The target is a Nudix hydrolase domain-containing protein from the Terrabacteria group.

Target sequence: MVKHSYGKNNWDLPGGKAEENESAEETAKREVHEEVGLEVRVEQLTGIYYDPNYDMHHFVFIANNDNNRVPQPSSPEILECRFCSRDELPKPISDFTCKRIEDALNHDRKHLFHTVGPRQWIE

Starting binder sequence: DPNEDVFRPPARLLNDKGRDIPIRAIATIELLPDGTYRIVIRVIDAKTGEILAELELRLKNEPKIRLDFLIVPPGWHSQ

In silico complex, binder last:
């Protein structure tokens, strides 16, 4: 989990926009390293979430930290980062972030494609 | 309808009985000649290279796409 320096200073998953002609694995390696200094391997797509408020599609992947290294804030937009228990997620956090985490960890592929409503914040 | 999606469910969905199958996910974004975007996501058996599932989306406008990564430590999986 990373804590952003902007917005509500909220906790969220690390990530970013893919650059042109960049695969999901290339994006993961670049963005995760830039944000938290980890080298990861993309393992699994867990869901696709459309947010009509921002006209954005979020693709959520499980990425493996094979080296078991500790994440460190590695860019100015990240205030704090750490591994968190699924039962003790840090706050403030949106219901949308919690949903993406829960869906990914349950392995129940009920739907790959979702539409989400306005975020509800847990503070 | 901008961002109208074309969803093709796979002939076989991923196993939902809790089997632990190593997989890889590949996402491809293509700008088609008619100005629409084709997004194809393939779930691949990491051992054999077999395509286990495929999802296709078709969007009228240039998609705003963000990839999010749930990073797991070596001992986290297998719940």
């Amino acid at each position: 989990m990373v804590k952003h320096s902007y917005g509500k200073n909220n906790w969220d998953l690390p990530g970013g926009k893919a650059e042109e002609n960049e695969s999901a694995e290339e994006t993961a390696k670049r963005e995760v390293h830039e944000e938290v200094g980890l080298e990861v391997r993309v393992e699994q797509l867990t869901g696709i979430y459309y947010d009509p408020n921002y006209d954005m599609h979020h693709f959520v992947f499980i990425a493996n930290n094979d080296n078991n290294r500790v994440p460190q804030p590695s860019s100015p937009e990240i205030l704090e980062c750490r591994f968190c228990s699924r039962d003790e997620l840090p706050k403030p956090i949106s219901d949308f972030t919690c949903k993406r985490i829960e869906d990914a960890l349950n392995h129940d592929r009920k739907h790959l494609f979702h539409t989400v409503g306005p975020r509800q914040w847990i503070e | 309808d901008p961002n109208e999606d074309v969803f093709r469910p796979p002939a076989r969905l991923l196993n939902d009985k809790g089997r632990d199958i190593p997989i890889r996910a590949i996402a491809t974004i293509e700008l088609l000649p008619d100005g629409t975007y084709r997004i194809v996501i393939r779930v691949i058996d990491a051992k054999t290279g077999e395509i286990l599932a495929e999802l296709e989306l078709r969007l009228k406008n240039e998609p705003k796409i963000r990839l999010d990564f749930l990073i797991v430590p070596p001992g986290w999986h297998s719940q």

All structures and effects of substitutions described here are computational predictions, not measurements.

## Trial 1: positions 66 and 72

The binder receives R to P at position 66 and V to I at position 72, both in its fifth strand. The starting design has no reliable placement on the target, so neither residue has assignable contacts. The pair ranks lower and is dropped, with the placement still uncertain. Proline lacks the backbone NH used in strand pairing, which makes it a plausible cause, though its effect is not isolated.

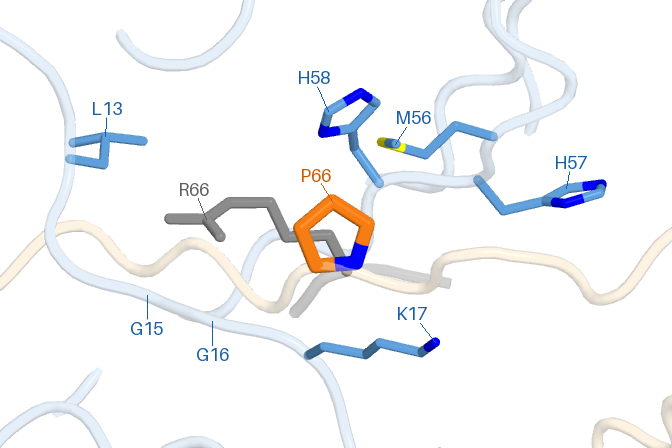
R to P at binder position 66, with the old side chain gray, the new one orange and target residues, including G15, M56 and H58, blue. Throughout, dashed lines are the polar contacts of just the one model drawn; some don't hold up in repeat predictions, and the text doesn't count them.

## Trial 2: position 41

The substitution is I to N at position 41, in the binder's third strand, where contacts are likewise undefined. Predicted binding is about the same, and the start remains the running best. With neither version reliably docked, this says little about whether a polar side chain suits the position.

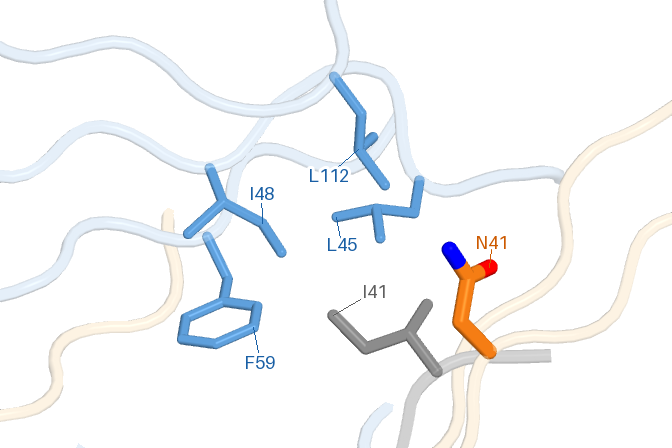
I to N at binder position 41, with target L45, I48, F59 and L112.

## Trial 3: position 71

I to D at position 71 puts a charge in the binder's fifth strand, replacing a hydrophobic residue whose contacts are uncertain. The predicted effect is negative, so I71 stays. The variant also lacks a dependable pose. Aspartate's poor fit to strands and the cost of burying it are possible reasons.

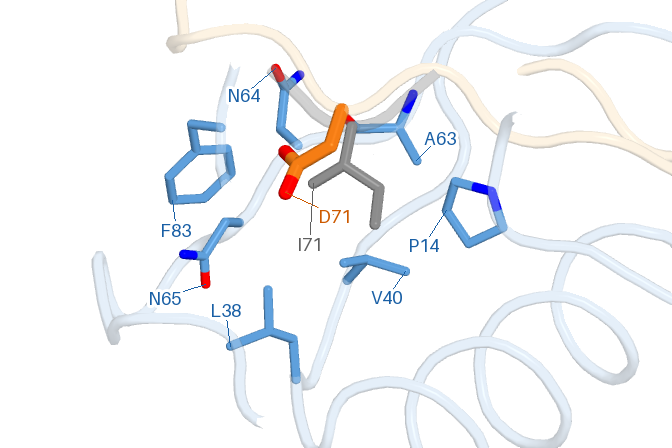
I to D at binder position 71, with target residues including P14, L38, V40 and F83.

## Trial 4: position 5

D to K at position 5 reverses a charge in the binder's first strand, at a residue with no assignable contacts. The substitution is predicted to boost binding and enters the running best. The binder now has a defined placement, yet its K5 makes no consistent contact with the target. Longer-range electrostatics may contribute, but direct contacts do not explain the gain.

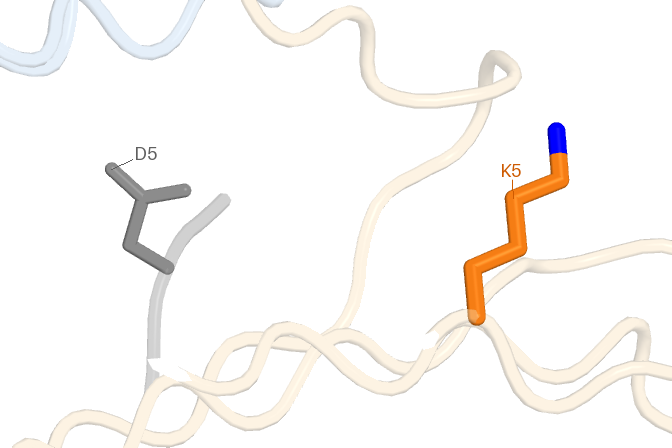
D to K at binder position 5, with the old binder laid onto the new pose and no target residue near enough to draw.

## Trial 5: position 79

Q to N at position 79 shortens the binder's terminal residue, which grazes target H107. The ranking hardly moves, and Q79 is retained. Asparagine finds no lasting partner, suggesting that the glancing contact contributes little.

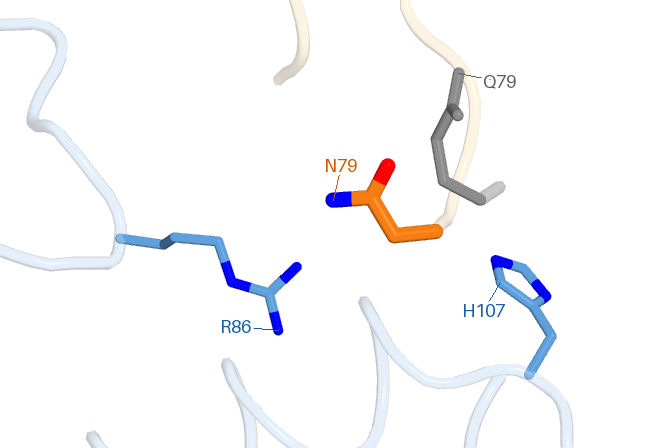
Q to N at binder position 79, with target R86 and H107.

## Trial 6: positions 64 and 69

This trial combines K to Q at position 64 with F to L at position 69. Binder K64 hydrogen-bonds to the backbone of target Y54, D55 and H57 and rests against M56. Binder F69 pairs its backbone with target P14 and sits among G15, T27, A28, V32, V42, F61 and A63.

Together they are predicted to diminish binding, and both are discarded. The variant can no longer be placed reliably. Leucine may underfill the largely hydrophobic pocket that holds the ring, although the loss of the lysine could also matter.

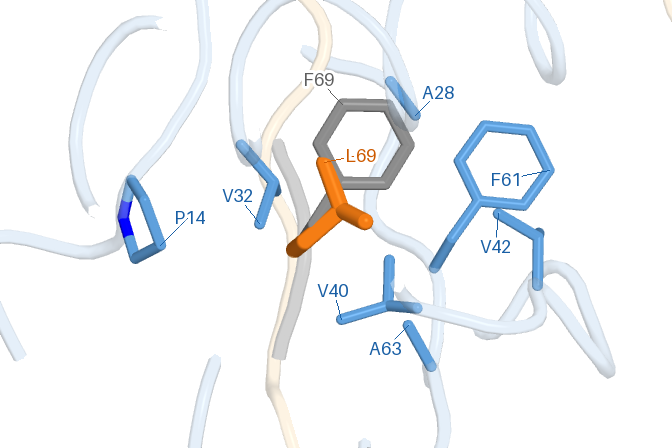
F to L at binder position 69, with target residues including A28, V32, V42 and F61.

## Trial 7: positions 41 and 79

The substitutions are I to A at position 41 and Q to R at position 79. In the running best, binder I41 nestles against target I48, H57, F59 and F113, while binder Q79 only brushes target H107.

The variant ranks far lower and is not kept. Its placement becomes uncertain. Stripping most of a side chain from a hydrophobic cluster is the likelier cause, though the arginine cannot be excluded. The neutral result for asparagine at position 41 may reflect a design that had no settled interface to lose.

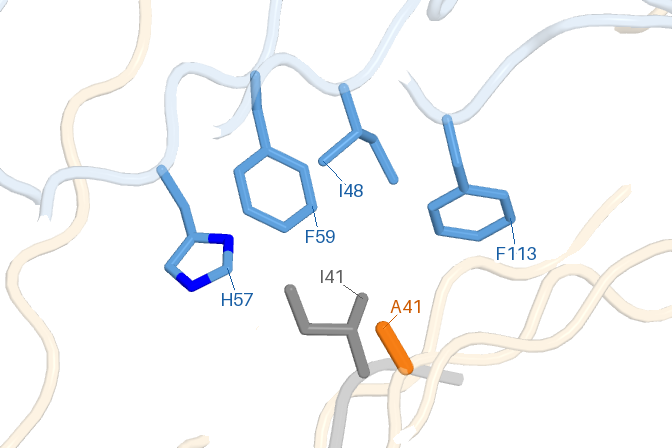
I to A at binder position 41, with target I48, H57, F59 and F113.

## Trial 8: positions 9 and 20

P to F at position 9 comes with D to L at position 20. Binder P9, in the first strand, lies against target F61, and binder D20, in the second, hydrogen-bonds to target Q44. The predicted effect is strongly positive, and both substitutions join the running best.

Binder F9 keeps the contact with target F61 and also reaches A18, S23, A24 and F59, while binder L20 leans on target Q44 without the hydrogen bond. The neighboring part of the first strand engages too: binder K5 touches target E20, binder V6 makes a backbone hydrogen bond to it, and binder F7 meets target E19. Binder P10, I23 and I71 lose contact with target E25, L45 and V32, respectively. The ring probably fills a hydrophobic space, and removing proline may let the strand settle, but the shares of the two substitutions cannot be separated.

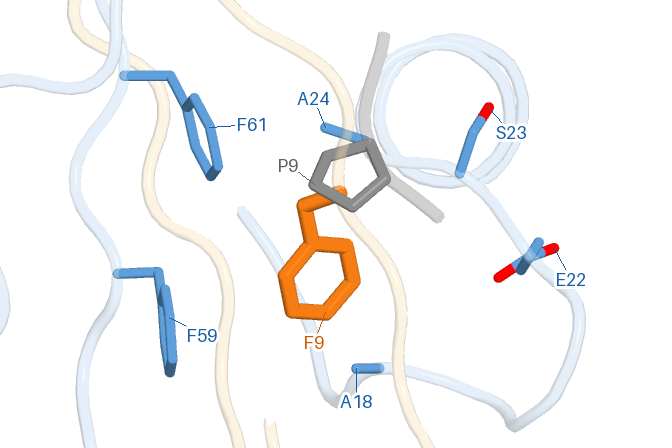
P to F at binder position 9, with target residues including A18, A24, F59 and F61.

## Trial 9: position 4

E to V at position 4 removes a binder carboxylate that skims target E20. Predicted binding is essentially unchanged, so E4 stays. Valine makes the same marginal contact, and the position appears too peripheral for its charge to count.

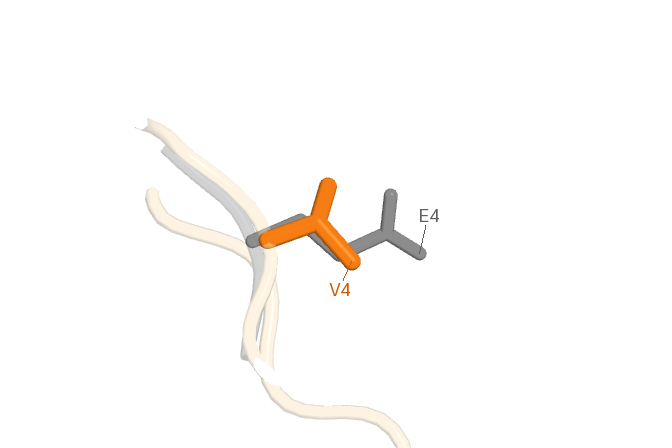
E to V at binder position 4, with no target residue near enough to draw.

## Trial 10: positions 57 and 71

Here L to R at position 57 accompanies I to P at position 71. Binder L57, in the fourth strand, touches target Y50, and binder I71 contacts target P14, L38, V40, N65 and F83. The variant ranks about level with the running best and is not adopted.

Binder R57 stays on target Y50 and adds a hydrogen bond to target H57. Binder P71 retains only target P14, and binder F69 loses target A63. Either gains offset losses, or the packing at position 71 is dispensable. The earlier aspartate penalty there may therefore owe more to charge than to lost packing.

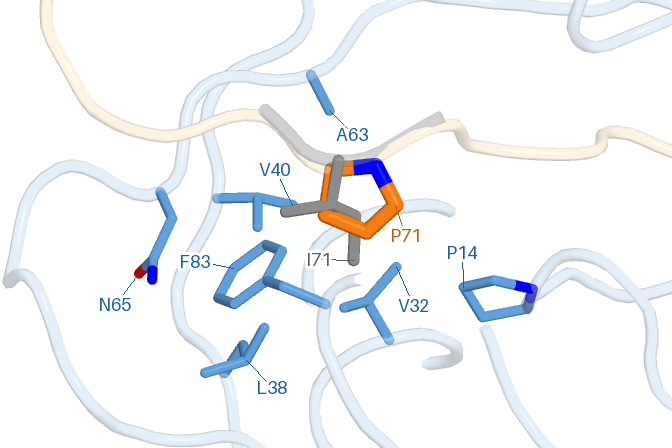
I to P at binder position 71, with target residues including P14, L38, V40 and F83.

## Trial 11: position 69

F to Y at position 69 adds a hydroxyl to the binder ring lodged among target A28, V32, V42 and F61. The predicted effect is neutral, and F69 remains. Tyrosine keeps most of the packing, loses target T27 and hydrogen-bonds to the backbone of target A24 and A28. Those bonds may just repay the cost of burying a polar group.

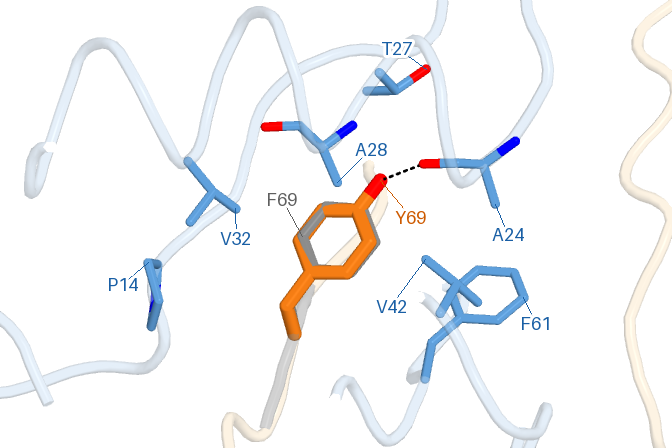
F to Y at binder position 69, with target residues including A24, A28, V32 and F61.

## Trial 12: position 7

F to Y at position 7 alters the binder ring lying along target A18, E19 and E20. The two versions rank alike, leaving F7 in place. Tyrosine covers the same loop residues, so the shared ring seems to supply the contact.

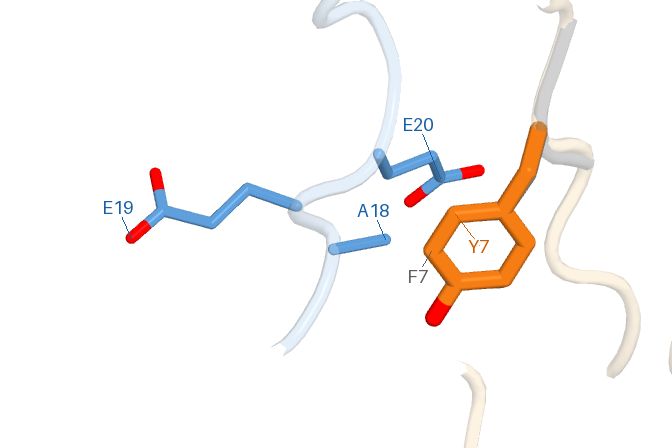
F to Y at binder position 7, with target A18, E19 and E20.

## Trial 13: positions 12 and 70

R to A at position 12 is paired with L to M at position 70. Binder R12 pairs its backbone with target E43 and L45 and forms a salt bridge to E43. Binder L70 pairs with target F61 and A63, and its side chain meets L13, I62 and L105. There is no appreciable predicted change, and neither is carried forward.

Both backbone pairings survive, but the salt bridge goes. Methionine trades target L13 and I62 for I101 and A104. Elsewhere, binder N15 gains a backbone hydrogen bond to target R109, and binder L20 reaches target E43. Backbone pairing may matter more here than the exact side chains, although compensation is possible.

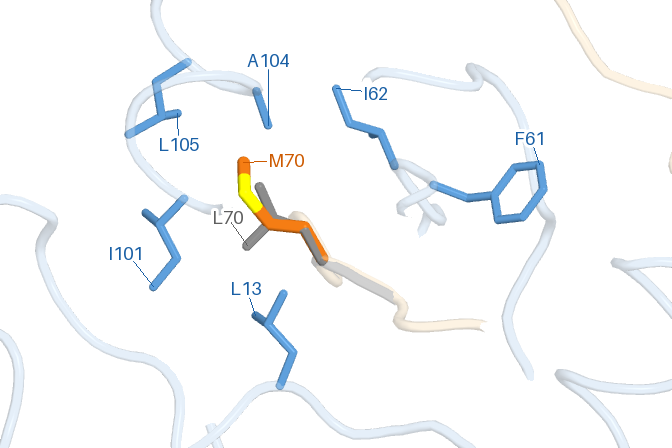
L to M at binder position 70, with target residues including L13, I62, I101, A104 and L105.

## Trial 14: position 77

H to S at position 77 changes a binder loop residue with no persistent target contact. The ranking holds steady, and H77 stays. Serine is equally unengaged, consistent with a position outside the interface.

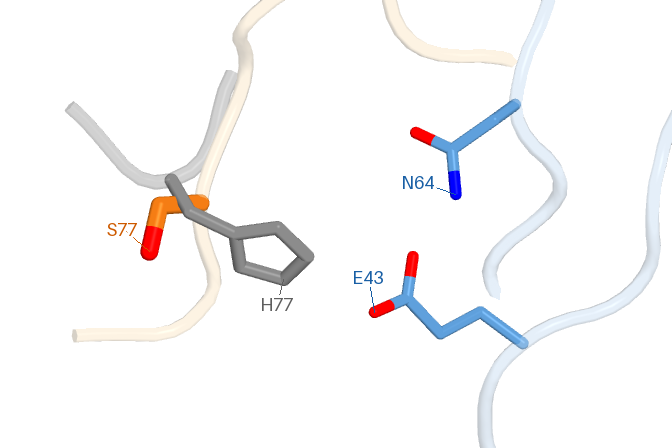
H to S at binder position 77, with target E43 and N64.

## Trial 15: position 78

S to P at position 78 changes the adjacent binder residue, also without a regular partner on the target. The variant ranks higher and becomes the running best. Proline makes only faint contact with target Q44 and H107, which hardly explains the gain. It may instead stiffen the binder's tail near W76, which rests on target I62, L105 and H107.

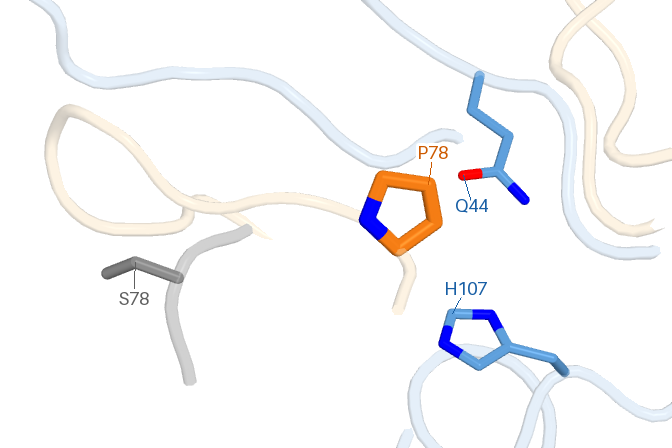
S to P at binder position 78, with the old binder laid onto the new pose and target Q44 and H107 drawn.

## Trial 16: positions 7 and 57

The binder takes F to A at position 7 and L to Y at position 57. Its F7 covers target A18, E19 and E20, and its L57 touches target Y50. The combination is predicted to diminish binding and is set aside.

Binder A7 has no stable contact, binder K5 and V6 let go of target E20, and binder F9 loses target F61 while gaining S23. Binder Y57 contacts both Y50 and H57 of the target. Because the losses cluster in the first strand, removal of the ring at position 7 is the more plausible cause, though it is not tested alone.

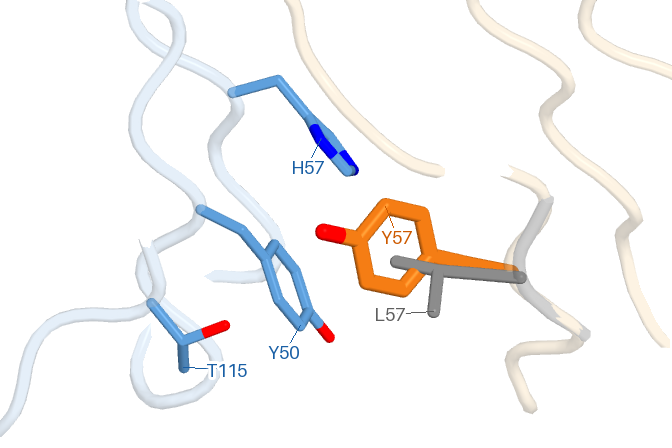
L to Y at binder position 57, with target Y50, H57 and T115.

## Trial 17: position 64

K to R at position 64 preserves the charge of a binder residue that bonds to the backbone of target Y54, D55 and H57 and touches M56. The predicted effect is negligible, so K64 is retained. Arginine reproduces all these contacts, suggesting that either long, basic side chain serves.

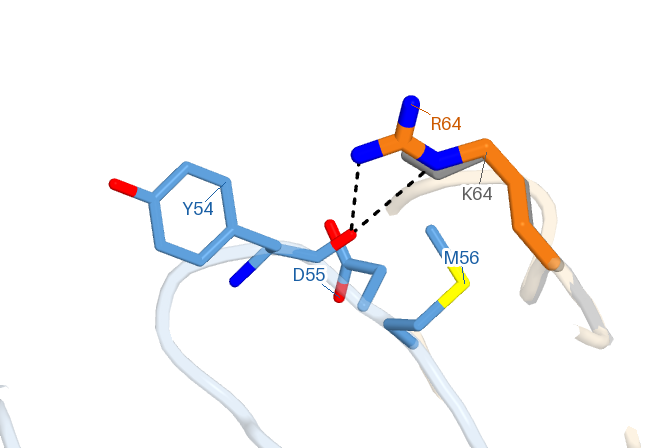
K to R at binder position 64, with target Y54, D55 and M56.

## Trial 18: position 66

The substitution is R to S at position 66. Binder R66 hydrogen-bonds to the backbone of target G15, lies against G15, G16, M56 and H58, and pairs its own backbone with H57 and F59. The variant ranks about the same and is not taken up.

Serine gives up the target glycines but keeps the other contacts, and binder D68 gains packing against target H58. The arginine's long reach appears unnecessary.

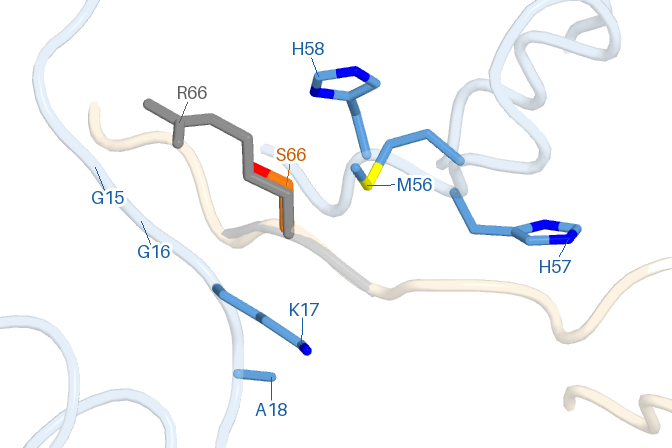
R to S at binder position 66, with target residues including G15, G16, M56 and H58.

## Trial 19: position 66

R to A at position 66 trims the same binder side chain, which extends to target G15 and G16, to a methyl group. Predicted binding is again little changed, and R66 stays. Alanine still touches target M56 and H58 and pairs with H57 and F59. The backbone thus seems to be what counts, which fits the lower rank of the proline-containing variant in trial 1.

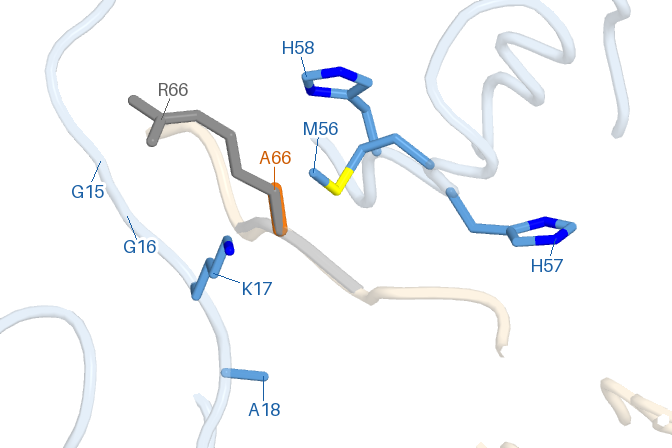
R to A at binder position 66, with target residues including G15, M56, H57 and H58.

## The overall best and what the target favors

The best design carries D to K at position 5, P to F at position 9, D to L at position 20 and S to P at position 78. It ranks far higher than the start, and its interface is predicted with confidence.

Final binder sequence: DPNEKVFRFPARLLNDKGRLIPIRAIATIELLPDGTYRIVIRVIDAKTGEILAELELRLKNEPKIRLDFLIVPPGWHPQ

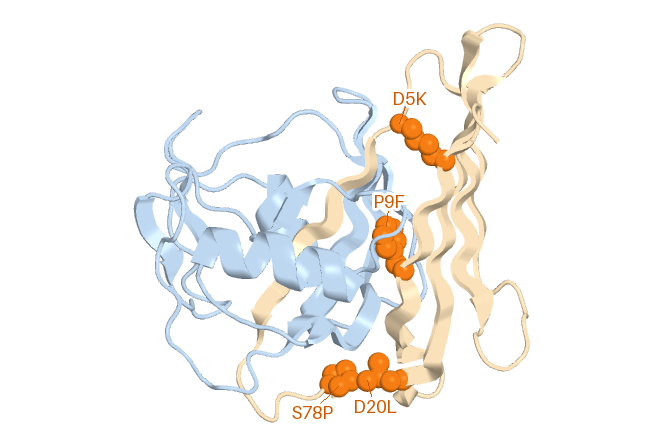
The whole final complex, with the target pale blue, the binder pale orange and the side chains that differ from the start as orange spheres.

The predictions favor a binder whose residues 64 to 72 form a strand paired with two stretches of target backbone, P14 to A18 and D55 to N65. Along this strand, position 69 suits an aromatic ring, F or Y, and position 64 accepts K or R. Position 66 can be R, S or A, while L or M fits position 70.

Beyond that strand, the predictions favor a substantial hydrophobic side chain at binder position 41, against target I48, F59 and F113. They also favor aromatic rings at binder position 7, over the target's A18 to E20 loop, and at position 9, against target F59 and F61, the latter tested only together with leucine at position 20. Lysine at binder position 5 and proline at position 78 each improve predicted binding, for less certain reasons, whereas the single substitutions at positions 4, 77 and 79 offer nothing.

The predictions argue against aspartate at binder position 71. With the caution owed to paired substitutions, they also argue against proline at position 66 and against shrinking the side chains at positions 7, 41 and 69 to alanine, alanine and leucine, respectively.